Nanobody designs against a Rhizobium prophage antirepressor-like protein

Target, a prophage antirepressor-like protein from Rhizobium: MNFPRINTMTTEMHTGDVQRLRFVVLNGSAAYFLAKDVGSLIGLRADDDGDYRSVLEQFGISFFDAVVSDQSGPIGSHALITEQDYKRLIAEAIKRLAVA

Starting nanobody, numbered sequentially along the chain: QVKLEESGGGLVQAGRSLRLSCAASEHTSGIIFIGWFRQAPGKERESVAVIEMKFGDISYADSVKGRFTISRDNAKKTLYLQMNSLKPEDTAVYYCAAHQSGLGMRASWGQGTQVTVSS

Folding the sequences together gives this model.
Amino acid sequence: MNFPRINTMTTEMHTGDVQRLRFVVLNGSAAYFLAKDVGSLIGLRADDDGDYRSVLEQFGISFFDAVVSDQSGPIGSHALITEQDYKRLIAEAIKRLAVA
Amino acid sequence: QVKLEESGGGLVQAGRSLRLSCAASEHTSGIIFIGWFRQAPGKERESVAVIEMKFGDISYADSVKGRFTISRDNAKKTLYLQMNSLKPEDTAVYYCAAHQSGLGMRASWGQGTQVTVSS
Repeated sequence: MNFPRINTMTTEMHTGDVQRLRFVVLNGSAAYFLAKDVGSLIGLRADDDGDYRSVLEQFGISFFDAVVSDQSGPIGSHALITEQDYKRLIAEAIKRLAVA
Repeated sequence: QVKLEESGGGLVQAGRSLRLSCAASEHTSGIIFIGWFRQAPGKERESVAVIEMKFGDISYADSVKGRFTISRDNAKKTLYLQMNSLKPEDTAVYYCAAHQSGLGMRASWGQGTQVTVSS
């Protein structure tokens, strides 16, 4: 069985550190980002197991789980979010930070 | 943390234009989003115009769409807000703010610049 293959979007970060945002392409066209990479990037707090599902739910973000793969084969089940969900998460973060 | 300094505020007549500037210095790396926020007397602070840096998407508050334009000059590390067709309800302190990776759910804020729009 062929699981979706991880691709990496790299961003020019001015810290000198390369921040990665891993994604898969499903249904031949749609990009889905690994929720843990998005959560880590924006500074959300993971659960005790390093998992971001609970905090995404608190932000009202939809996700789904899928087994994904890299060059070495399957790397387990990961929560995935769409680009639209990433943008909604950013919008929510903006709202929360405005009143902080 | 990035250091932000706003300028360009003032008193203007309704219908006129004003351009705000935000100079970014020190530790400008890792910005996830940067933008303009405002707080009118007795109101909560609200976002006005924000650039998300990963995809370059820009969002505007509904009340300013079509009148305000956010832009950047990367060489000068400066963020701008062009405010056209100003209305009295645009009167507020305008803040520049940035959210950076690695700092948790916190933003760096400028000192604010007052914009007052008279009828």

All structures and binding outcomes here are computed, and none are measured.

The first design puts glutamine in place of Phe55, in the binder's CDR2, and presumably binds far less well than its parent, the starting nanobody. The phenylalanine rests against the target's Met9, Phe33, Glu83 and Tyr86, whereas glutamine yields no reliable model of the complex. A polar amide is probably a poor fit for this largely hydrophobic patch.

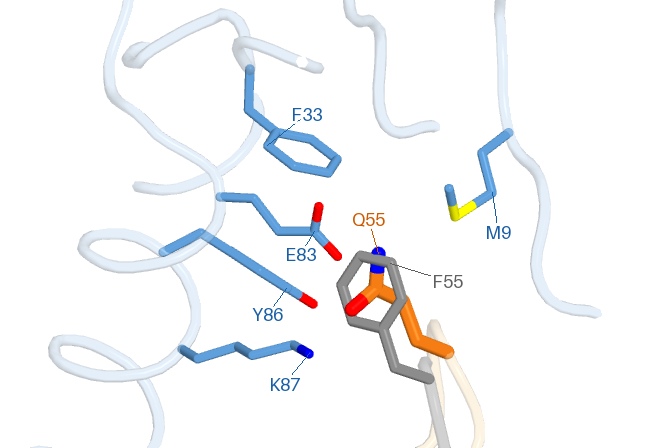
Glutamine (orange) in place of Phe55 (gray), with target Met9, Phe33, Glu83, Tyr86 and Lys87 in blue. These views use one predicted model apiece and draw its polar contacts as dashes; the description keeps to bonds found in a majority of the models.

With serine in place of Gly104, in CDR3, predicted affinity falls below the parent's. Glycine grazes the target's Ile42 and Gly43, and serine only Gly43, while the binder's Trp109 loses its contact with target Ala98. The loop may need glycine's flexibility here.

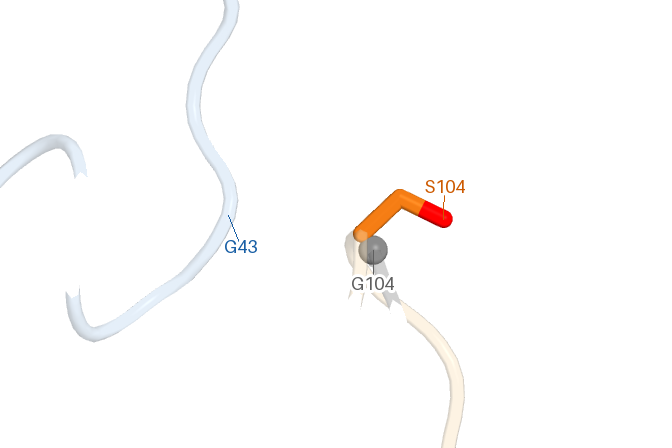
Serine in place of Gly104, beside target Gly43.

Relative to the parent, lysine in place of Glu52, in CDR2, makes the modelled interaction much weaker. The glutamate hydrogen-bonds to the target's Tyr86 and lies against both that ring and Ile90. The mutant cannot be placed with confidence, perhaps because lysine reverses the charge and cannot accept a hydrogen bond.

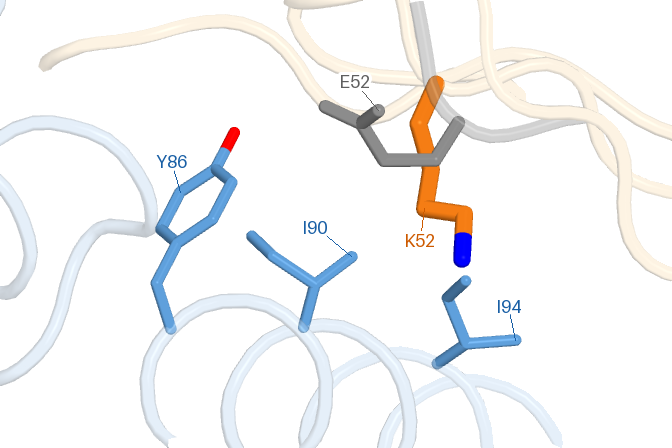
Lysine in place of Glu52, with target Tyr86, Ile90 and Ile94.

Asparagine in place of Phe55 is predicted to make the binder far inferior to the parent. No dependable binding arrangement emerges. As with glutamine, the likely cost is the loss of nonpolar contact around the target's Phe33 and Tyr86.

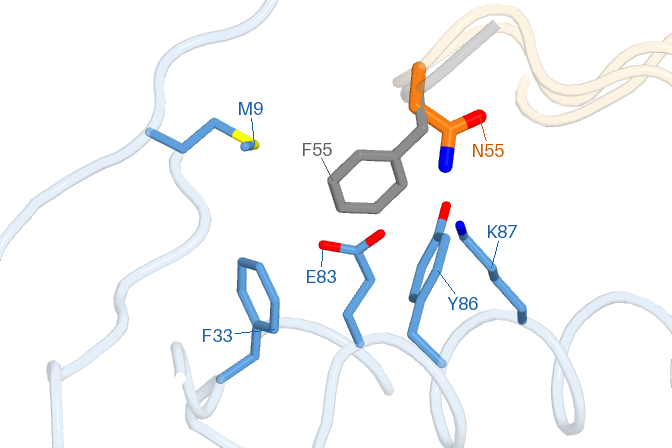
Asparagine in place of Phe55, overlaid on the parent's pose, with target Met9, Phe33, Glu83, Tyr86 and Lys87.

With phenylalanine in place of Arg106, in CDR3, expected affinity drops sharply. The arginine only brushes the target's Leu97, so its contacts do not explain why the mutant has no reliable placement.

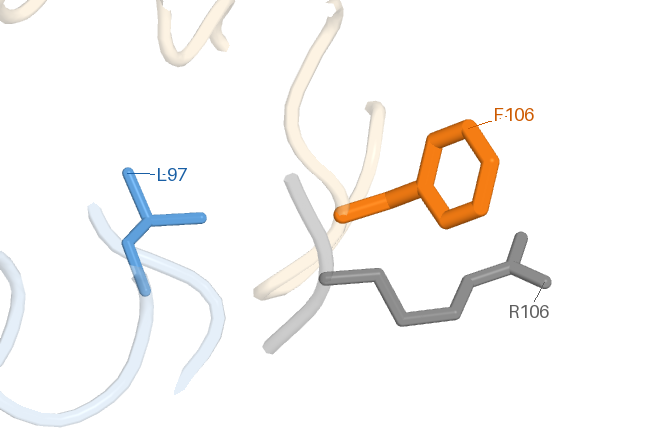
Phenylalanine in place of Arg106, near target Leu97.

Arginine in place of Lys54, in CDR2, makes the computed interaction neither stronger nor weaker. Both long, basic side chains hydrogen-bond to the target's Thr11 and lean on Leu21, although arginine gives up the contact with Met9. The starting nanobody remains the parent.

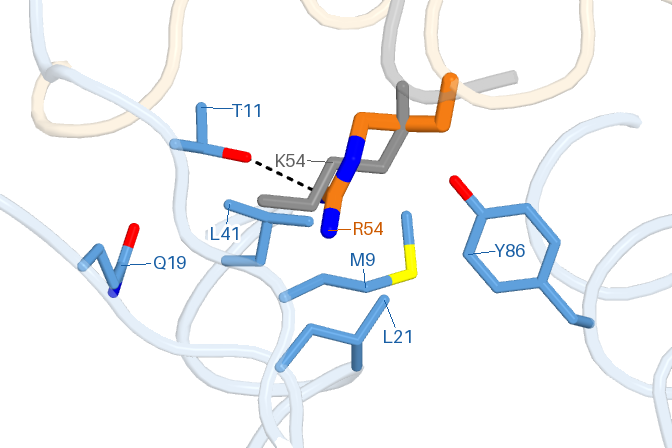
Arginine in place of Lys54, with target residues including Met9, Thr11 and Leu21.

Glycine in place of Ser29, in CDR1, presumably makes the binder superior to the parent. Serine only skims the target's Thr15, but glycine forms a backbone-to-backbone hydrogen bond with target His14, and the binder's Gly30 forms another with target Glu12. In CDR3, Ser101 gains hydrogen bonds to the target's His14 and Gln19. Glycine's conformational freedom may let CDR1 settle alongside the target's strand and the loop that follows it. This design becomes the parent.

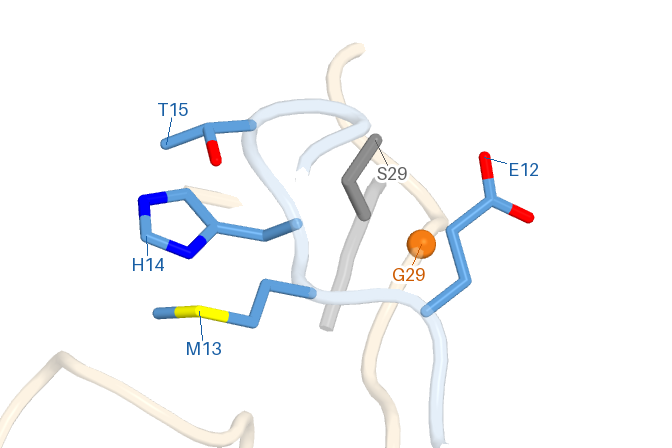
Glycine in place of Ser29, with target Glu12, Met13, His14 and Thr15.

With isoleucine in place of Phe55, predicted affinity improves over the parent. Isoleucine keeps contact with the target's Glu83 and Tyr86 and trades Met9 and Phe33 for Lys87. The binder's Lys54 gains contacts with target Leu21 and Leu41, and its His99 with target Ile42, though its Ser101 loses the bond to His14. The site seems to need hydrophobic bulk but not a ring, and the smaller side chain may let neighbors sit closer. The mutation is carried forward.

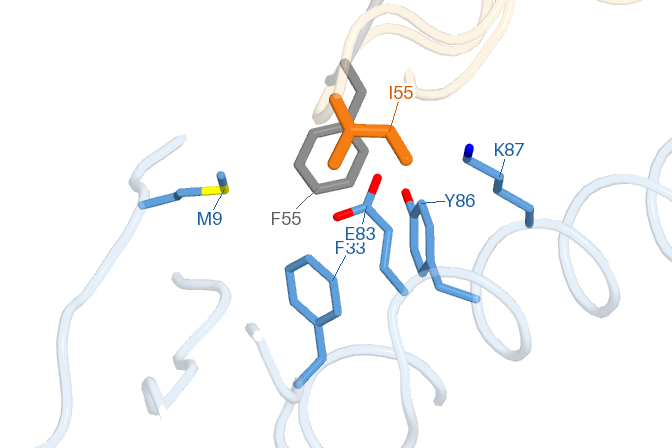
Isoleucine in place of Phe55, with target Met9, Phe33, Glu83, Tyr86 and Lys87.

Relative to this new parent, valine in place of Ile55 weakens the modelled interaction. Valine still meets the target's Tyr86 but gives up Glu83 and Lys87, and the binder's Lys54 loses target Leu41. One carbon smaller, valine probably underfills the site.

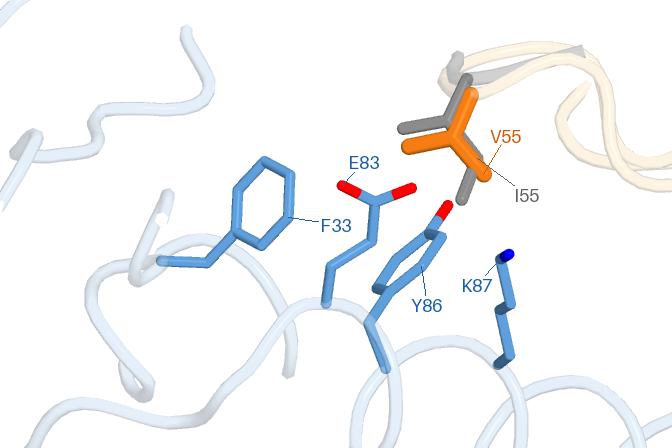
Valine in place of Ile55, with target Phe33, Glu83, Tyr86 and Lys87.

Asparagine in place of Gly29 is expected to leave the binder on par with the parent. In this parent the glycine only lightly touches the target's Glu12, Met13 and His14, and asparagine does the same. Contacts from the binder's His27 to target His14 and from its Lys54 to target Leu41 disappear at no evident cost. Asparagine tolerates some backbone shapes typical of glycine, which could explain the tie. Glycine stays.

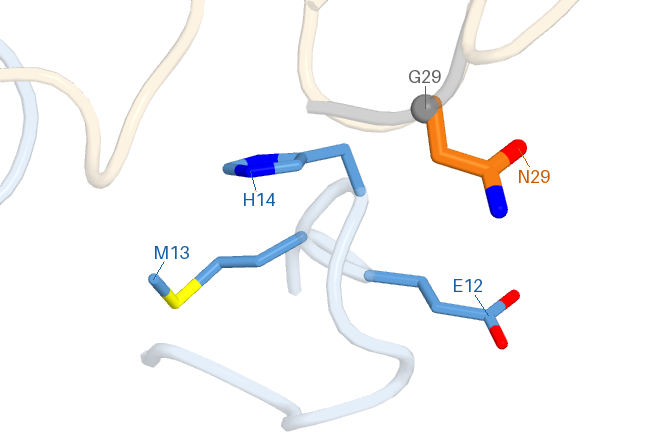
Asparagine in place of Gly29, with target Glu12, Met13 and His14.

With leucine in place of Ala107, in CDR3, computed affinity rises above the parent's. Alanine hardly reaches Leu97 on the target's C-terminal helix, while leucine sits against it. This hydrophobic pairing apparently outweighs what is lost: the binder's Phe33 and His99 both come away from Leu97, and Phe33 also from target Ala93. This design is now the parent.

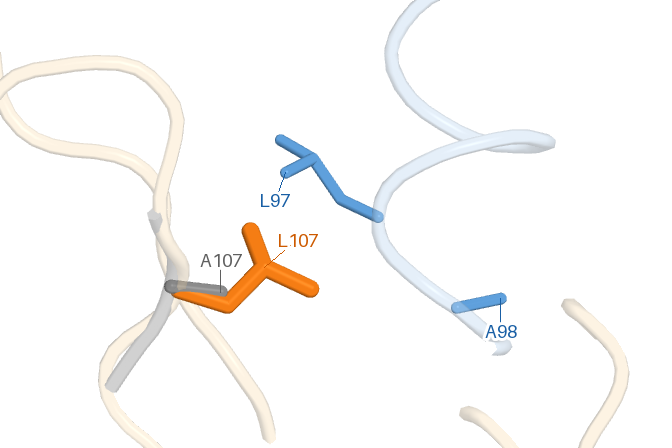
Leucine in place of Ala107, with target Leu97 and Ala98.

Valine in place of Lys54 leaves the predicted interaction about as strong as the parent's. The position exchanges the target's Leu21 and Leu41 for its Phe33 and Tyr86. The binder's Ile55 also picks up target Phe33, and its Gln100 target His14. One set of contacts seems to substitute for another, and the lysine is kept.

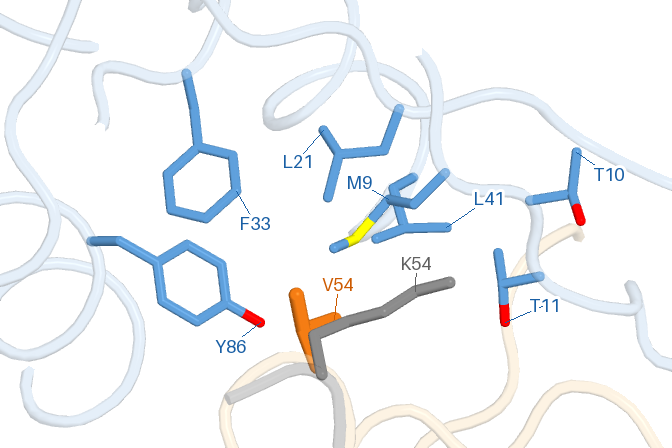
Valine in place of Lys54, with target residues including Leu21, Phe33, Leu41 and Tyr86.

Asparagine in place of Leu107 presumably makes the binder inferior to the parent. Both residues contact the target's Leu97, so the difference probably lies in chemistry: an amide gains little by leaving water for a hydrocarbon surface.

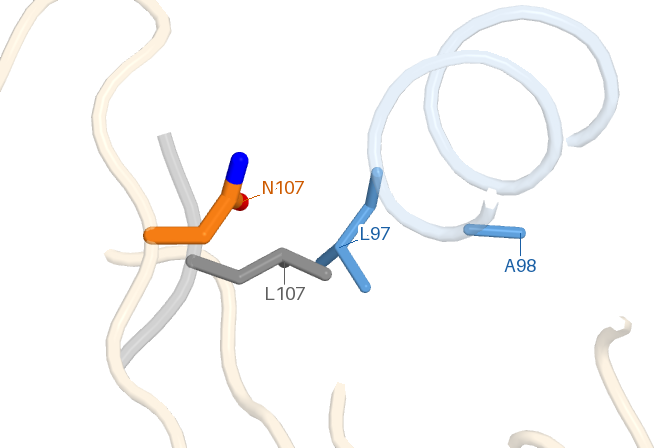
Asparagine in place of Leu107, with target Leu97 and Ala98.

With methionine in place of Leu107, the parent's predicted affinity is retained. Methionine also covers the target's Leu97, while the binder's Phe33 gains target Ile90 and its His99 regains Leu97. A flexible nonpolar chain of similar size appears to serve equally well, and leucine stays.

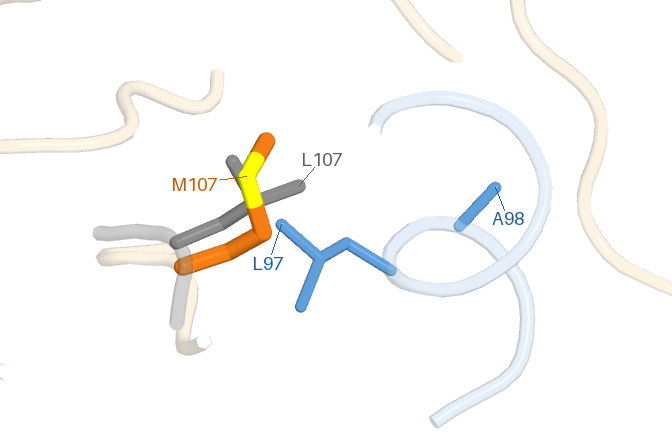
Methionine in place of Leu107, with target Leu97 and Ala98.

Relative to the parent, tyrosine in place of Glu52 makes the computed interaction far weaker. The complex can no longer be modelled with confidence. The bulky ring may not fit where glutamate meets the target's Tyr86 and Ile90, and may be unable to reproduce its hydrogen bond.

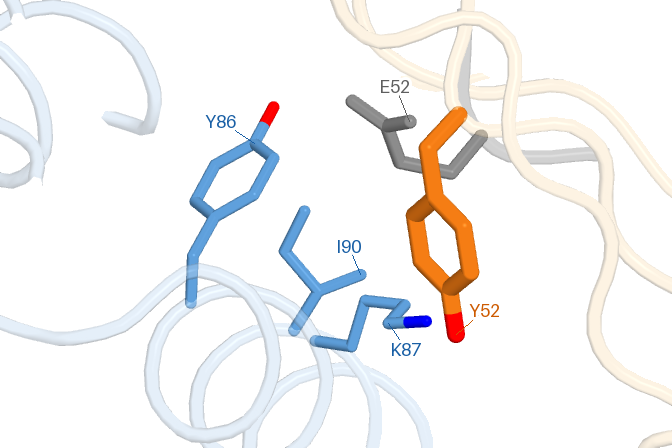
Tyrosine in place of Glu52, with target Tyr86, Lys87 and Ile90.

Phenylalanine in place of Leu107 is predicted to give a poorer binder than the parent. The ring still contacts the target's Leu97, and the binder's Phe33 gains target Ile90 and Leu97. Its Lys54 swaps target Leu41 for a hydrogen bond to the backbone of Thr10. These contacts do not clearly explain the decline, though a rigid ring may suit the helix less well than an aliphatic chain.

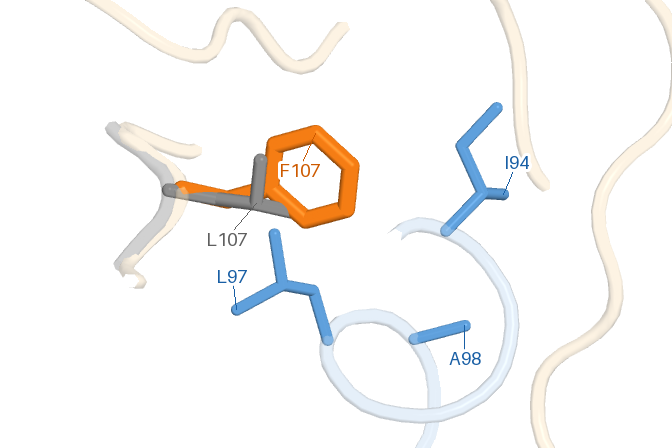
Phenylalanine in place of Leu107, with target Ile94, Leu97 and Ala98.

With alanine in place of Ser101, in CDR3, expected affinity is about unchanged. Serine hydrogen-bonds to the target's Gln19 and the backbone of Leu41, whereas alanine makes only glancing contacts there. The binder's Lys54 gains a bond to the backbone of target Thr10, which may compensate, or the serine's bonds may simply be worth little. The mutation is not kept.

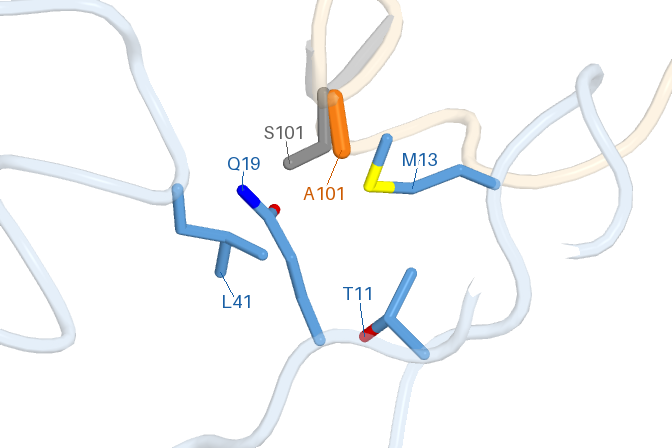
Alanine in place of Ser101, with target Thr11, Met13, Gln19 and Leu41.

The best design overall has glycine in place of Ser29, isoleucine in place of Phe55 and leucine in place of Ala107, and is predicted to bind far better than the starting nanobody.

Final sequence: QVKLEESGGGLVQAGRSLRLSCAASEHTGGIIFIGWFRQAPGKERESVAVIEMKIGDISYADSVKGRFTISRDNAKKTLYLQMNSLKPEDTAVYYCAAHQSGLGMRLSWGQGTQVTVSS

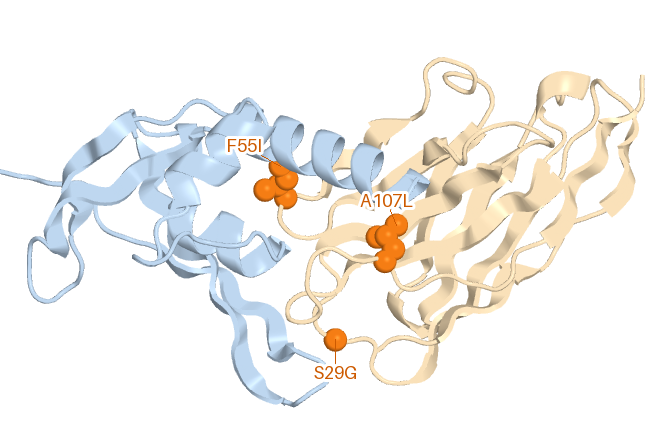
The final complex, with the target pale blue, the binder pale orange and the side chains that differ from the start as orange spheres.

The predictions favor a binder that covers the target's C-terminal helix with mostly nonpolar side chains. The binder's Phe33, Phe37 and Val50 meet target Ile94, its Met105 and Leu107 meet Leu97, and its Trp109 meets Ala98. Binder Glu52 hydrogen-bonds to Tyr86 on the same helix, and binder Asp57 forms a salt bridge with Lys87. Beside the helix, the binder's Ile32 and His99 contact target Leu41 and Ile42, and its Gly30 pairs with the backbone of Glu12.

Among the binder positions tested, the models prefer isoleucine at 55, leucine or methionine at 107, and glycine or asparagine at 29. They tolerate arginine or valine at 54 and alanine at 101. They favor keeping Glu52, Gly104 and Arg106, and avoiding polar amides or undersized side chains at 55 and 107, as well as phenylalanine at 107.